Side-chain substitutions in a nanobody designed against a PTS EIIB domain

The target is a PTS EIIB type-3 domain-containing protein from Bacillota: MKEVLLLCNAGMSSSMIAKKITELLQKKGEDINVTSTTAMANESLFDEKHYDLLLISPQVRMLFNDIKKIADQNNSNIAQVTFDAYAPTPIALEKLSKIILENI

The starting nanobody, numbered sequentially along its chain, is: QVQLVESGGGLVQPGGRLRLSCAASGFTNNNFLIQWYRQSPGTERELVAAILWSSGKTDYGDSVKGRFTISRDNAKTTVYLEMNSLKPEDTATYYCSALYRDGQYWGRGTQVTVSS

Predicted structure:
Amino acid sequence: MKEVLLLCNAGMSSSMIAKKITELLQKKGEDINVTSTTAMANESLFDEKHYDLLLISPQVRMLFNDIKKIADQNNSNIAQVTFDAYAPTPIALEKLSKIILENI
Amino acid sequence: QVQLVESGGGLVQPGGRLRLSCAASGFTNNNFLIQWYRQSPGTERELVAAILWSSGKTDYGDSVKGRFTISRDNAKTTVYLEMNSLKPEDTATYYCSALYRDGQYWGRGTQVTVSS
């Protein structure tokens, strides 16, 4: 199973997006799990778990290069989520699935 | 405990200027992100501007880029939003938000009304 971590603001939308995209990927036959956490979490992201891909939500896009340093140090990929891919709607979730599959 | 208090809202004419302040407290380190959001009735909150406290790095929403400037005063732990060339479309409640450690924190908001 591949693990994807969505770095975002702490909010209902990010939890819902992580759940819905996991369901969509499983339905597509992809063994990928997506979870979310806040982008400013002070904990080491990789202390307890390896992530194959980090996703940066559009609201925290200014943090991309800082988080990329962490991803590179931990042999993890990183991708930026665009505004049109960051919603719990079918159209946005399909776009998000393409971003995940192209970067994992 | 993180606290955010916005001030500086009011009524201005189109083309006018306002400066919003967000007085922030309760951080134990400099690793926090301050954002301004706005919301009009019947709409979702829209990201307006952001500043990363540790570096001073900023970001702006497309609708305000070039008209609004976010800045900070390190000594006061205060973030400012300078709003220039205001339009009726900028009418909204403006919220200060902090992303810190494991959470997101919100102020109560300040009203900005742009009307002739």

Nothing here was measured, and every structure and outcome is a computed prediction.

The first mutant makes L99Y and R101K in the binder's CDR3. Leu99 packs against target Asn9, Thr38 and Met40, while Arg101's backbone hydrogen-bonds to target Thr38 and Ala41. Carrying both, the binder is predicted to interact far more weakly than the reference, the best design so far. No reliable pose emerges; perhaps tyrosine is too bulky for leucine's place.

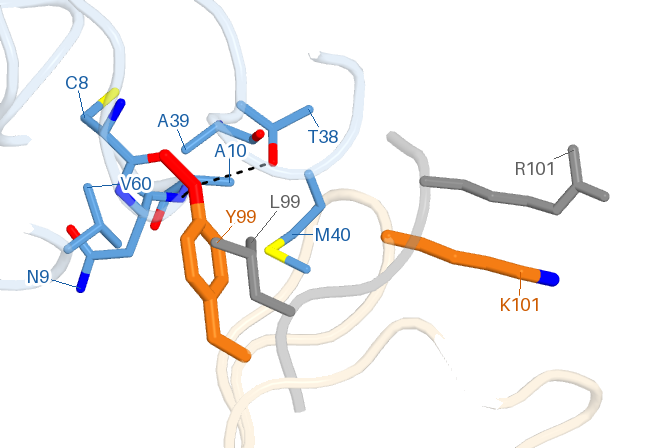
L99Y and R101K near target Asn9, Thr38 and Met40, with old side chains gray, new ones orange and target residues blue. Only one of the repeated predictions is pictured each time, with dashes for its possible hydrogen bonds; some don't hold up in repeat predictions, and the text doesn't count them.

D59E and R101F change Arg101 again, along with CDR2's Asp59, which forms a salt bridge with target Arg61 and packs on target Met62. This variant is predicted to be much less able to bind. Glu59 keeps the bridge, but Phe101 only grazes the target, and binder Tyr60 loses its backbone hydrogen bond to Arg61. Preserving the charge is apparently not enough here.

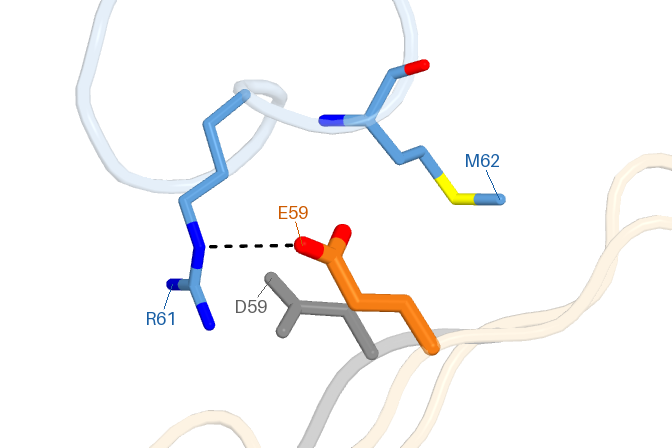
D59E beside target Arg61 and Met62.

I51Y and D59F replace Ile51, which just brushes target Met62, and the bridging Asp59. One would expect much weaker binding than with the reference. The model cannot place this binder reliably, plausibly because phenylalanine offers target Arg61 no opposite charge.

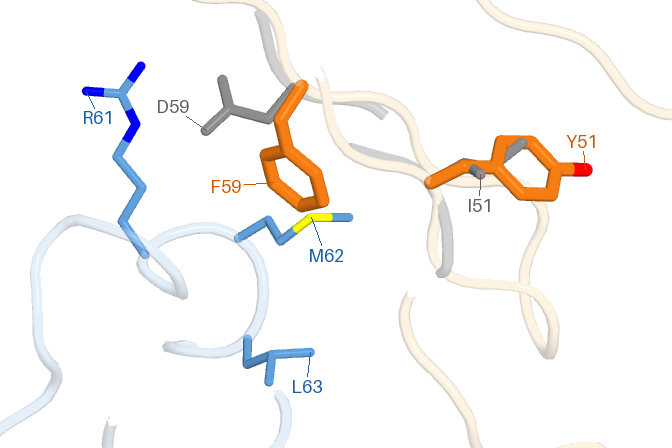
D59F and I51Y, overlaid on the reference pose, near target Arg61, Met62 and Leu63.

L99E and R101Q return to the CDR3 pair lying against target Thr38 and Met40. The predicted interaction is far weaker, and no dependable pose is found. Burying glutamate's charge where leucine packed is probably costly.

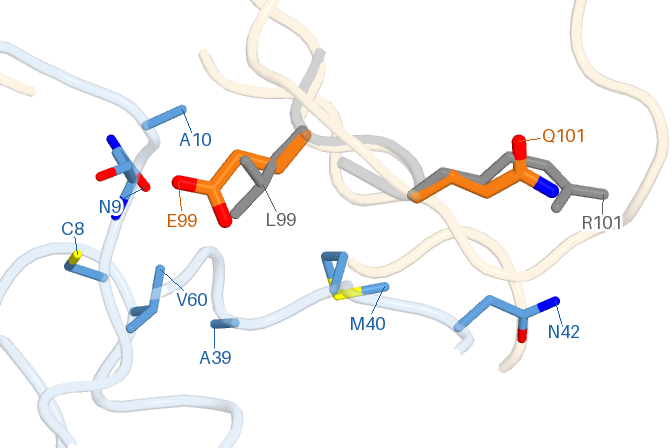
L99E and R101Q, overlaid on the reference pose, near target Asn9, Met40 and Asn42.

Y100H and Q104S alter CDR3's Tyr100, which skims target Met40, and Gln104, which packs on target Asn9. The variant is predicted to bind better, and becomes the reference. His100 remains peripheral, while Ser104 hydrogen-bonds to Asn9, suggesting that a short hydroxyl suits this amide. The gain comes despite losing binder Lys57's salt bridge to target Asp66 and Arg101's bond to target Thr38.

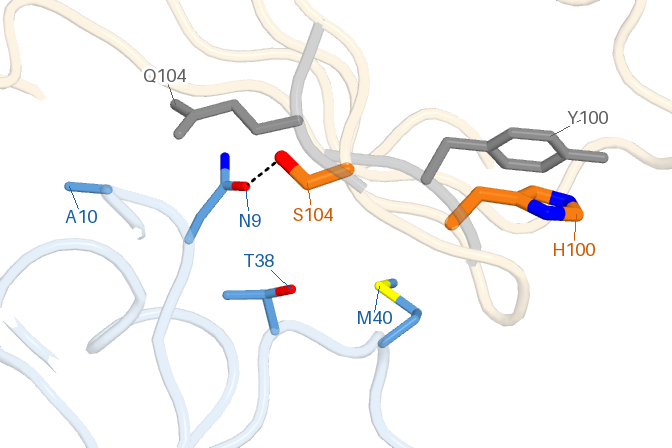
Q104S and Y100H near target Asn9, Thr38 and Met40.

K57W and H100Y replace CDR2's Lys57, which packs on target Met62, and His100, at the edge of target Met40. One would expect this mutant to bind far more weakly. It has no trustworthy pose; a rigid indole may not fit where flexible lysine lay.

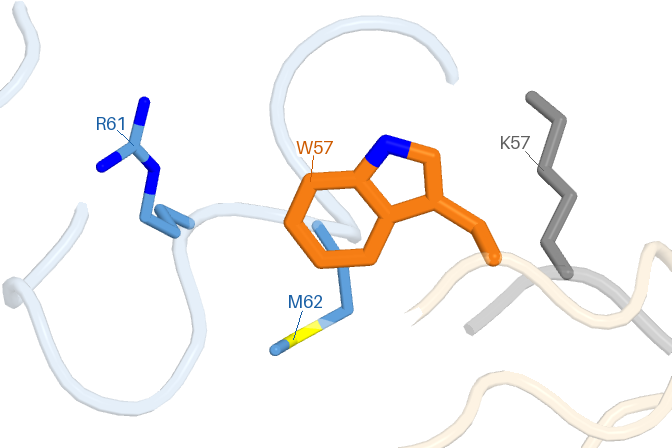
K57W near target Arg61 and Met62.

L33V and S97H change CDR1's Leu33, which packs on target Met40 and Met62, and CDR3's Ser97, which hydrogen-bonds to target Asn9. Carrying them, the binder forms a weaker predicted interaction. Val33 reaches only Met62, and His97 loses the hydrogen bond. Either loss could outweigh binder Ala50's new packing on Met62.

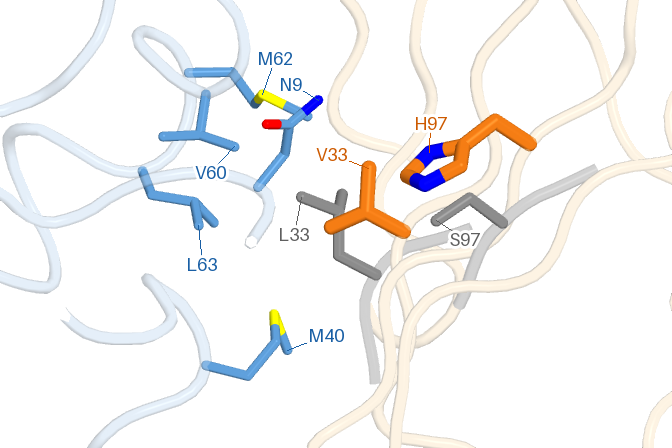
L33V and S97H near target Asn9, Met40 and Met62.

K57G and T58L alter Lys57, resting on target Met62, and Thr58, which scarcely meets it. The variant is expected to be far less able to bind. Both new residues only brush Met62, and binder Leu99 leaves target Met40. Glycine may remove useful packing or loosen the loop.

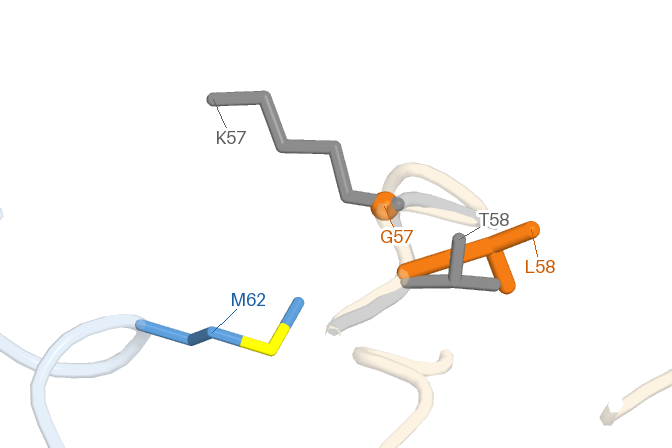
K57G and T58L near target Met62, with the old binder overlaid on the new pose.

A50M and R101M replace CDR2's Ala50, lightly touching target Met62, and Arg101, which now only skims target Met40 and Asn42. One would expect weaker binding. Met50 packs on target Arg61 and Met62, and Met101 packs and hydrogen-bonds at Asn42, but binder Leu99 again loses Met40. Added contacts may not compensate for disturbing that one.

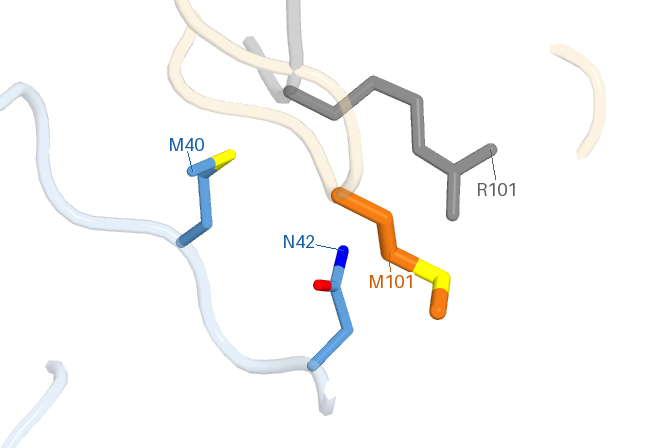
R101M beside target Met40 and Asn42.

K57Y and H100Y revisit the residues beside target Met62 and Met40, respectively. The modelled interaction is far weaker than the reference's. Tyr57 still packs on Met62, joined by Ala50, but Tyr100 has no lasting contact. Binder Tyr60 loses its bond to target Arg61 and Leu99 its packing on Met40, suggesting a shift across the interface.

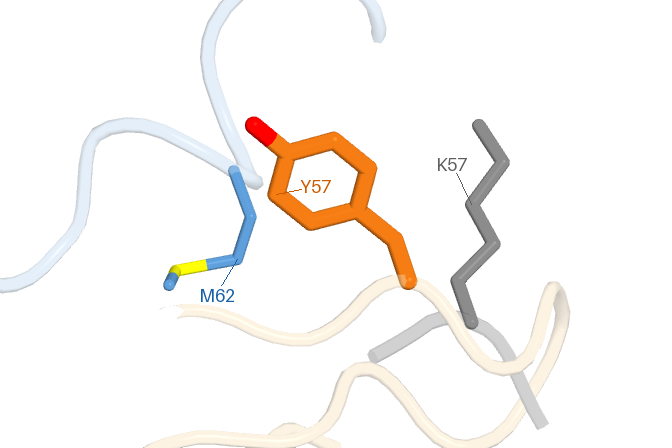
K57Y beside target Met62.

D59I, L99E and G103S change the partner of target Arg61, the leucine against target Asn9, Ala39 and Met40, and a CDR3 glycine grazing target Thr38. This variant is predicted to bind much less well. No convincing pose appears, consistent with removing a paired charge while burying an unpaired one.

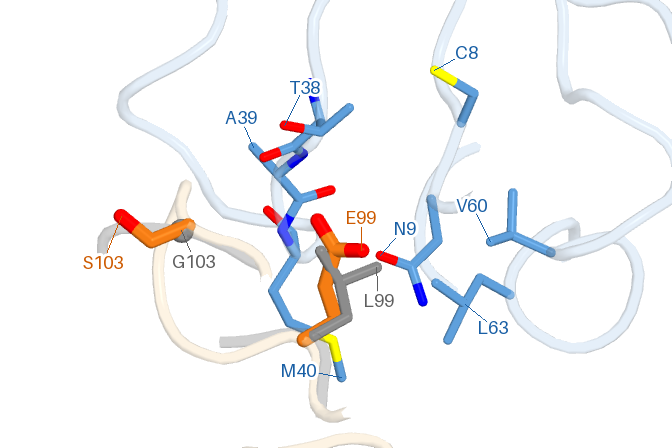
L99E and G103S, overlaid on the reference pose, near target Asn9, Thr38 and Met40.

H100Y, R101L and S104E replace two residues at the fringe of target Met40 and the serine bonded to target Asn9. One would expect far weaker binding. Tyr100 and Leu101 make only glancing contacts. Glu104 packs on Asn9 but hydrogen-bonds to the backbone of target Ala10 instead, perhaps a poor exchange.

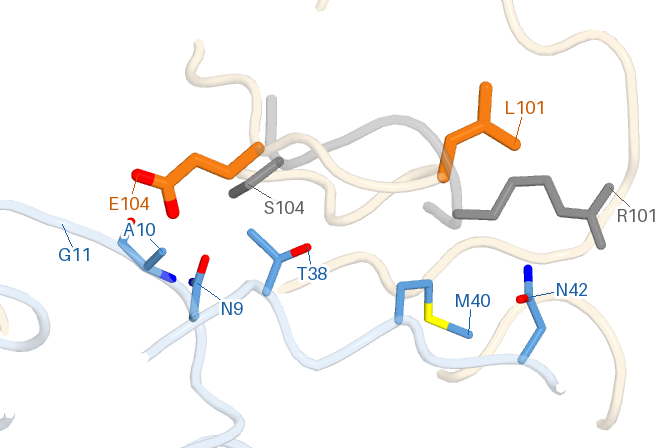
S104E and R101L near target Asn9, Ala10 and Met40.

L33S and L52V shorten Leu33, against target Met40 and Met62, and CDR2's Leu52, which packs on target Met40 and Leu63 in the starting design. Carrying both, the binder is predicted to interact far more weakly. Its pose is uncertain, possibly because the smaller residues cover this hydrophobic patch poorly.

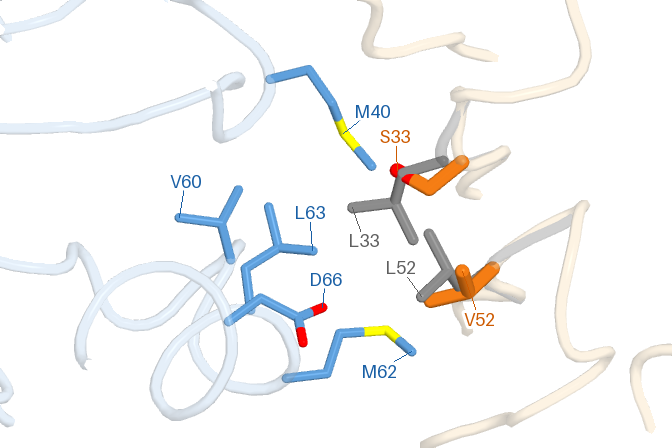
L52V and L33S, overlaid on the reference pose, near target Met40, Met62 and Leu63.

R101G and D102F change Arg101, skimming target Met40 and Asn42, and its neighbor Asp102, which has no consistent target contact. The variant is expected to be better able to bind, and is the new reference. Gly101 makes a backbone-to-backbone hydrogen bond with Met40. Phe102 packs on target Ala39 and Ser44 and bonds through its backbone to target Thr38, which binder Ser104 now also packs against. Glycine's flexibility may let the ring settle onto the surface, though neither substitution is tested alone.

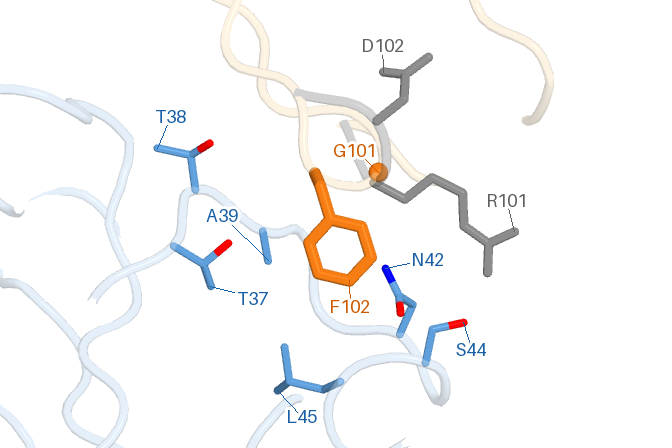
D102F and R101G near target Thr38, Ala39 and Ser44, with the old binder overlaid on the new pose.

A50G, L99I and H100Y alter Ala50, brushing target Met62, Leu99, packed on target Asn9 and Met40, and His100, brushing Met40. One would expect tighter binding, and all three are carried forward. Ile99 additionally reaches target Thr38 and Ala39, and binder Asn31 gains packing on Met40, although Asp59 packs less on target Arg61 and Phe102 loses its Thr38 bond. Gly50 and Tyr100 remain marginal, so isoleucine's branched shape is a plausible explanation. Tyr100's presence here also suggests it was not the main problem in earlier mutants.

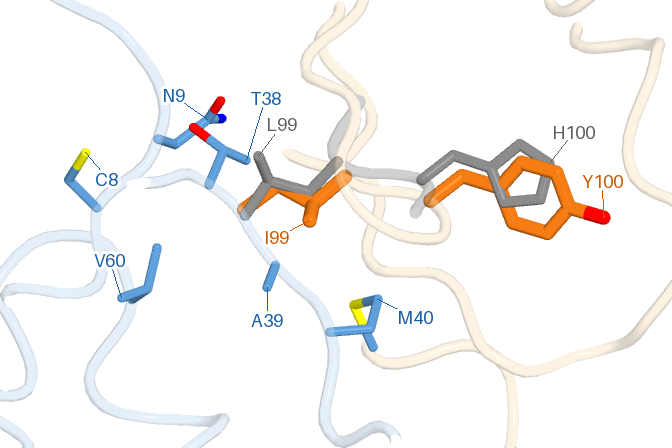
L99I and H100Y near target Asn9, Thr38, Ala39 and Met40.

N31Q and D59N replace CDR1's Asn31, which packs on target Met40 and bonds to the backbone of target Ala41, and Asp59, still bridging to target Arg61. The predicted interaction is much weaker, with no reliable pose. Asparagine keeps aspartate's shape but drops its charge, a likely cost, though the longer Gln31 could also be responsible.

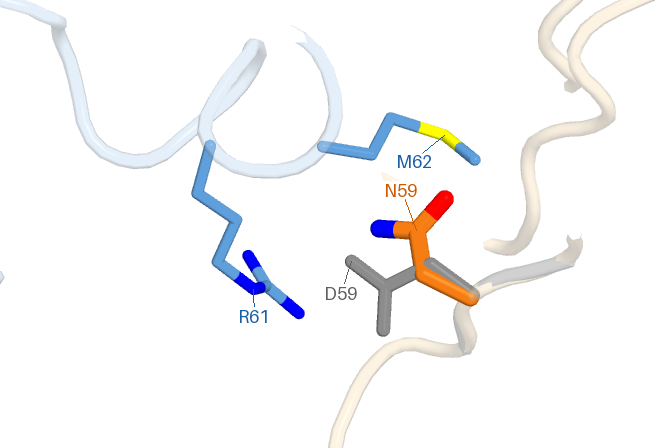
D59N, overlaid on the reference pose, beside target Arg61 and Met62.

T58I and S97I change Thr58, at the margin of target Met62, and Ser97, bonded to target Asn9. This variant is predicted to be less able to bind. Both isoleucines hardly meet the target, and binder Ser104 leaves target Thr38. Binder Tyr37 gains a bond to Asn9 and Lys57 packs on Met62, but as with S97H, losing the serine hydroxyl probably matters.

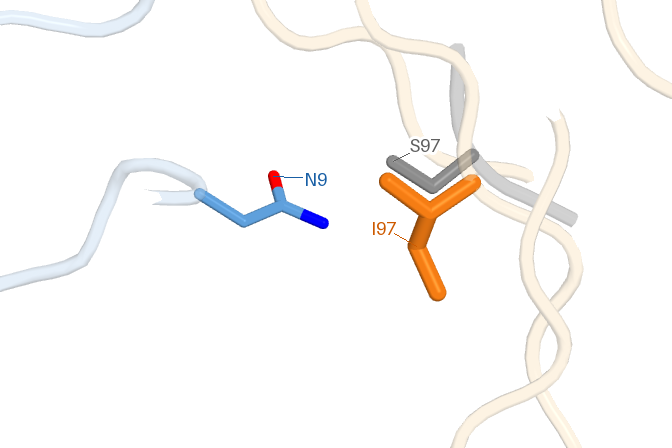
S97I beside target Asn9.

The best design carries A50G, L99I, R101G, D102F and Q104S, with Tyr100 restored. It has a confidently modelled interface and is predicted to bind far better than the start: QVQLVESGGGLVQPGGRLRLSCAASGFTNNNFLIQWYRQSPGTERELVAGILWSSGKTDYGDSVKGRFTISRDNAKTTVYLEMNSLKPEDTATYYCSAIYGFGSYWGRGTQVTVSS

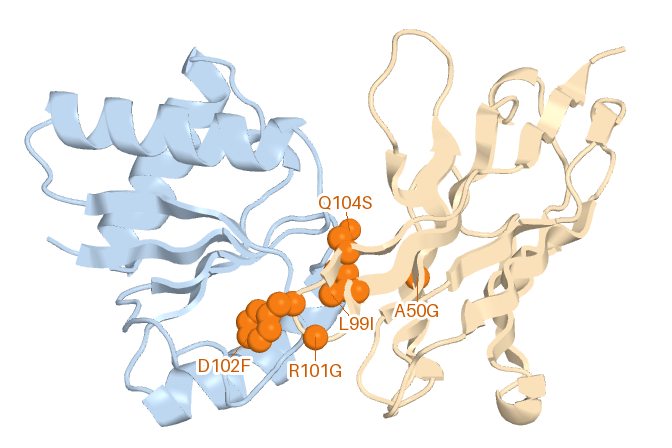
The final complex, with the target pale blue, the binder pale orange and side chains that differ from the start as orange spheres.

The predictions favor surrounding target Asn9 with neutral hydrogen-bonding partners: binder Gln35, Ser97 and Ser104. The target's Met40, Met62 and Leu63 call for medium aliphatic side chains, with Leu33 spanning all three and Ile99 covering Thr38 to Met40, helped by Asn31. Binder Gly101 and Phe102 work as a pair, giving a backbone bond to target Met40 and a ring against target Ala39, Asn42 and Leu45. Target Arg61 is best served by Asp59 and the backbone of Tyr60. Because substitutions always come in groups, individual roles remain inferences. With that caveat, the predictions argue against replacing Asp59 or Ser97, shrinking Leu33, putting charge or a ring at binder position 99, or using glycine or an aromatic residue at binder position 57.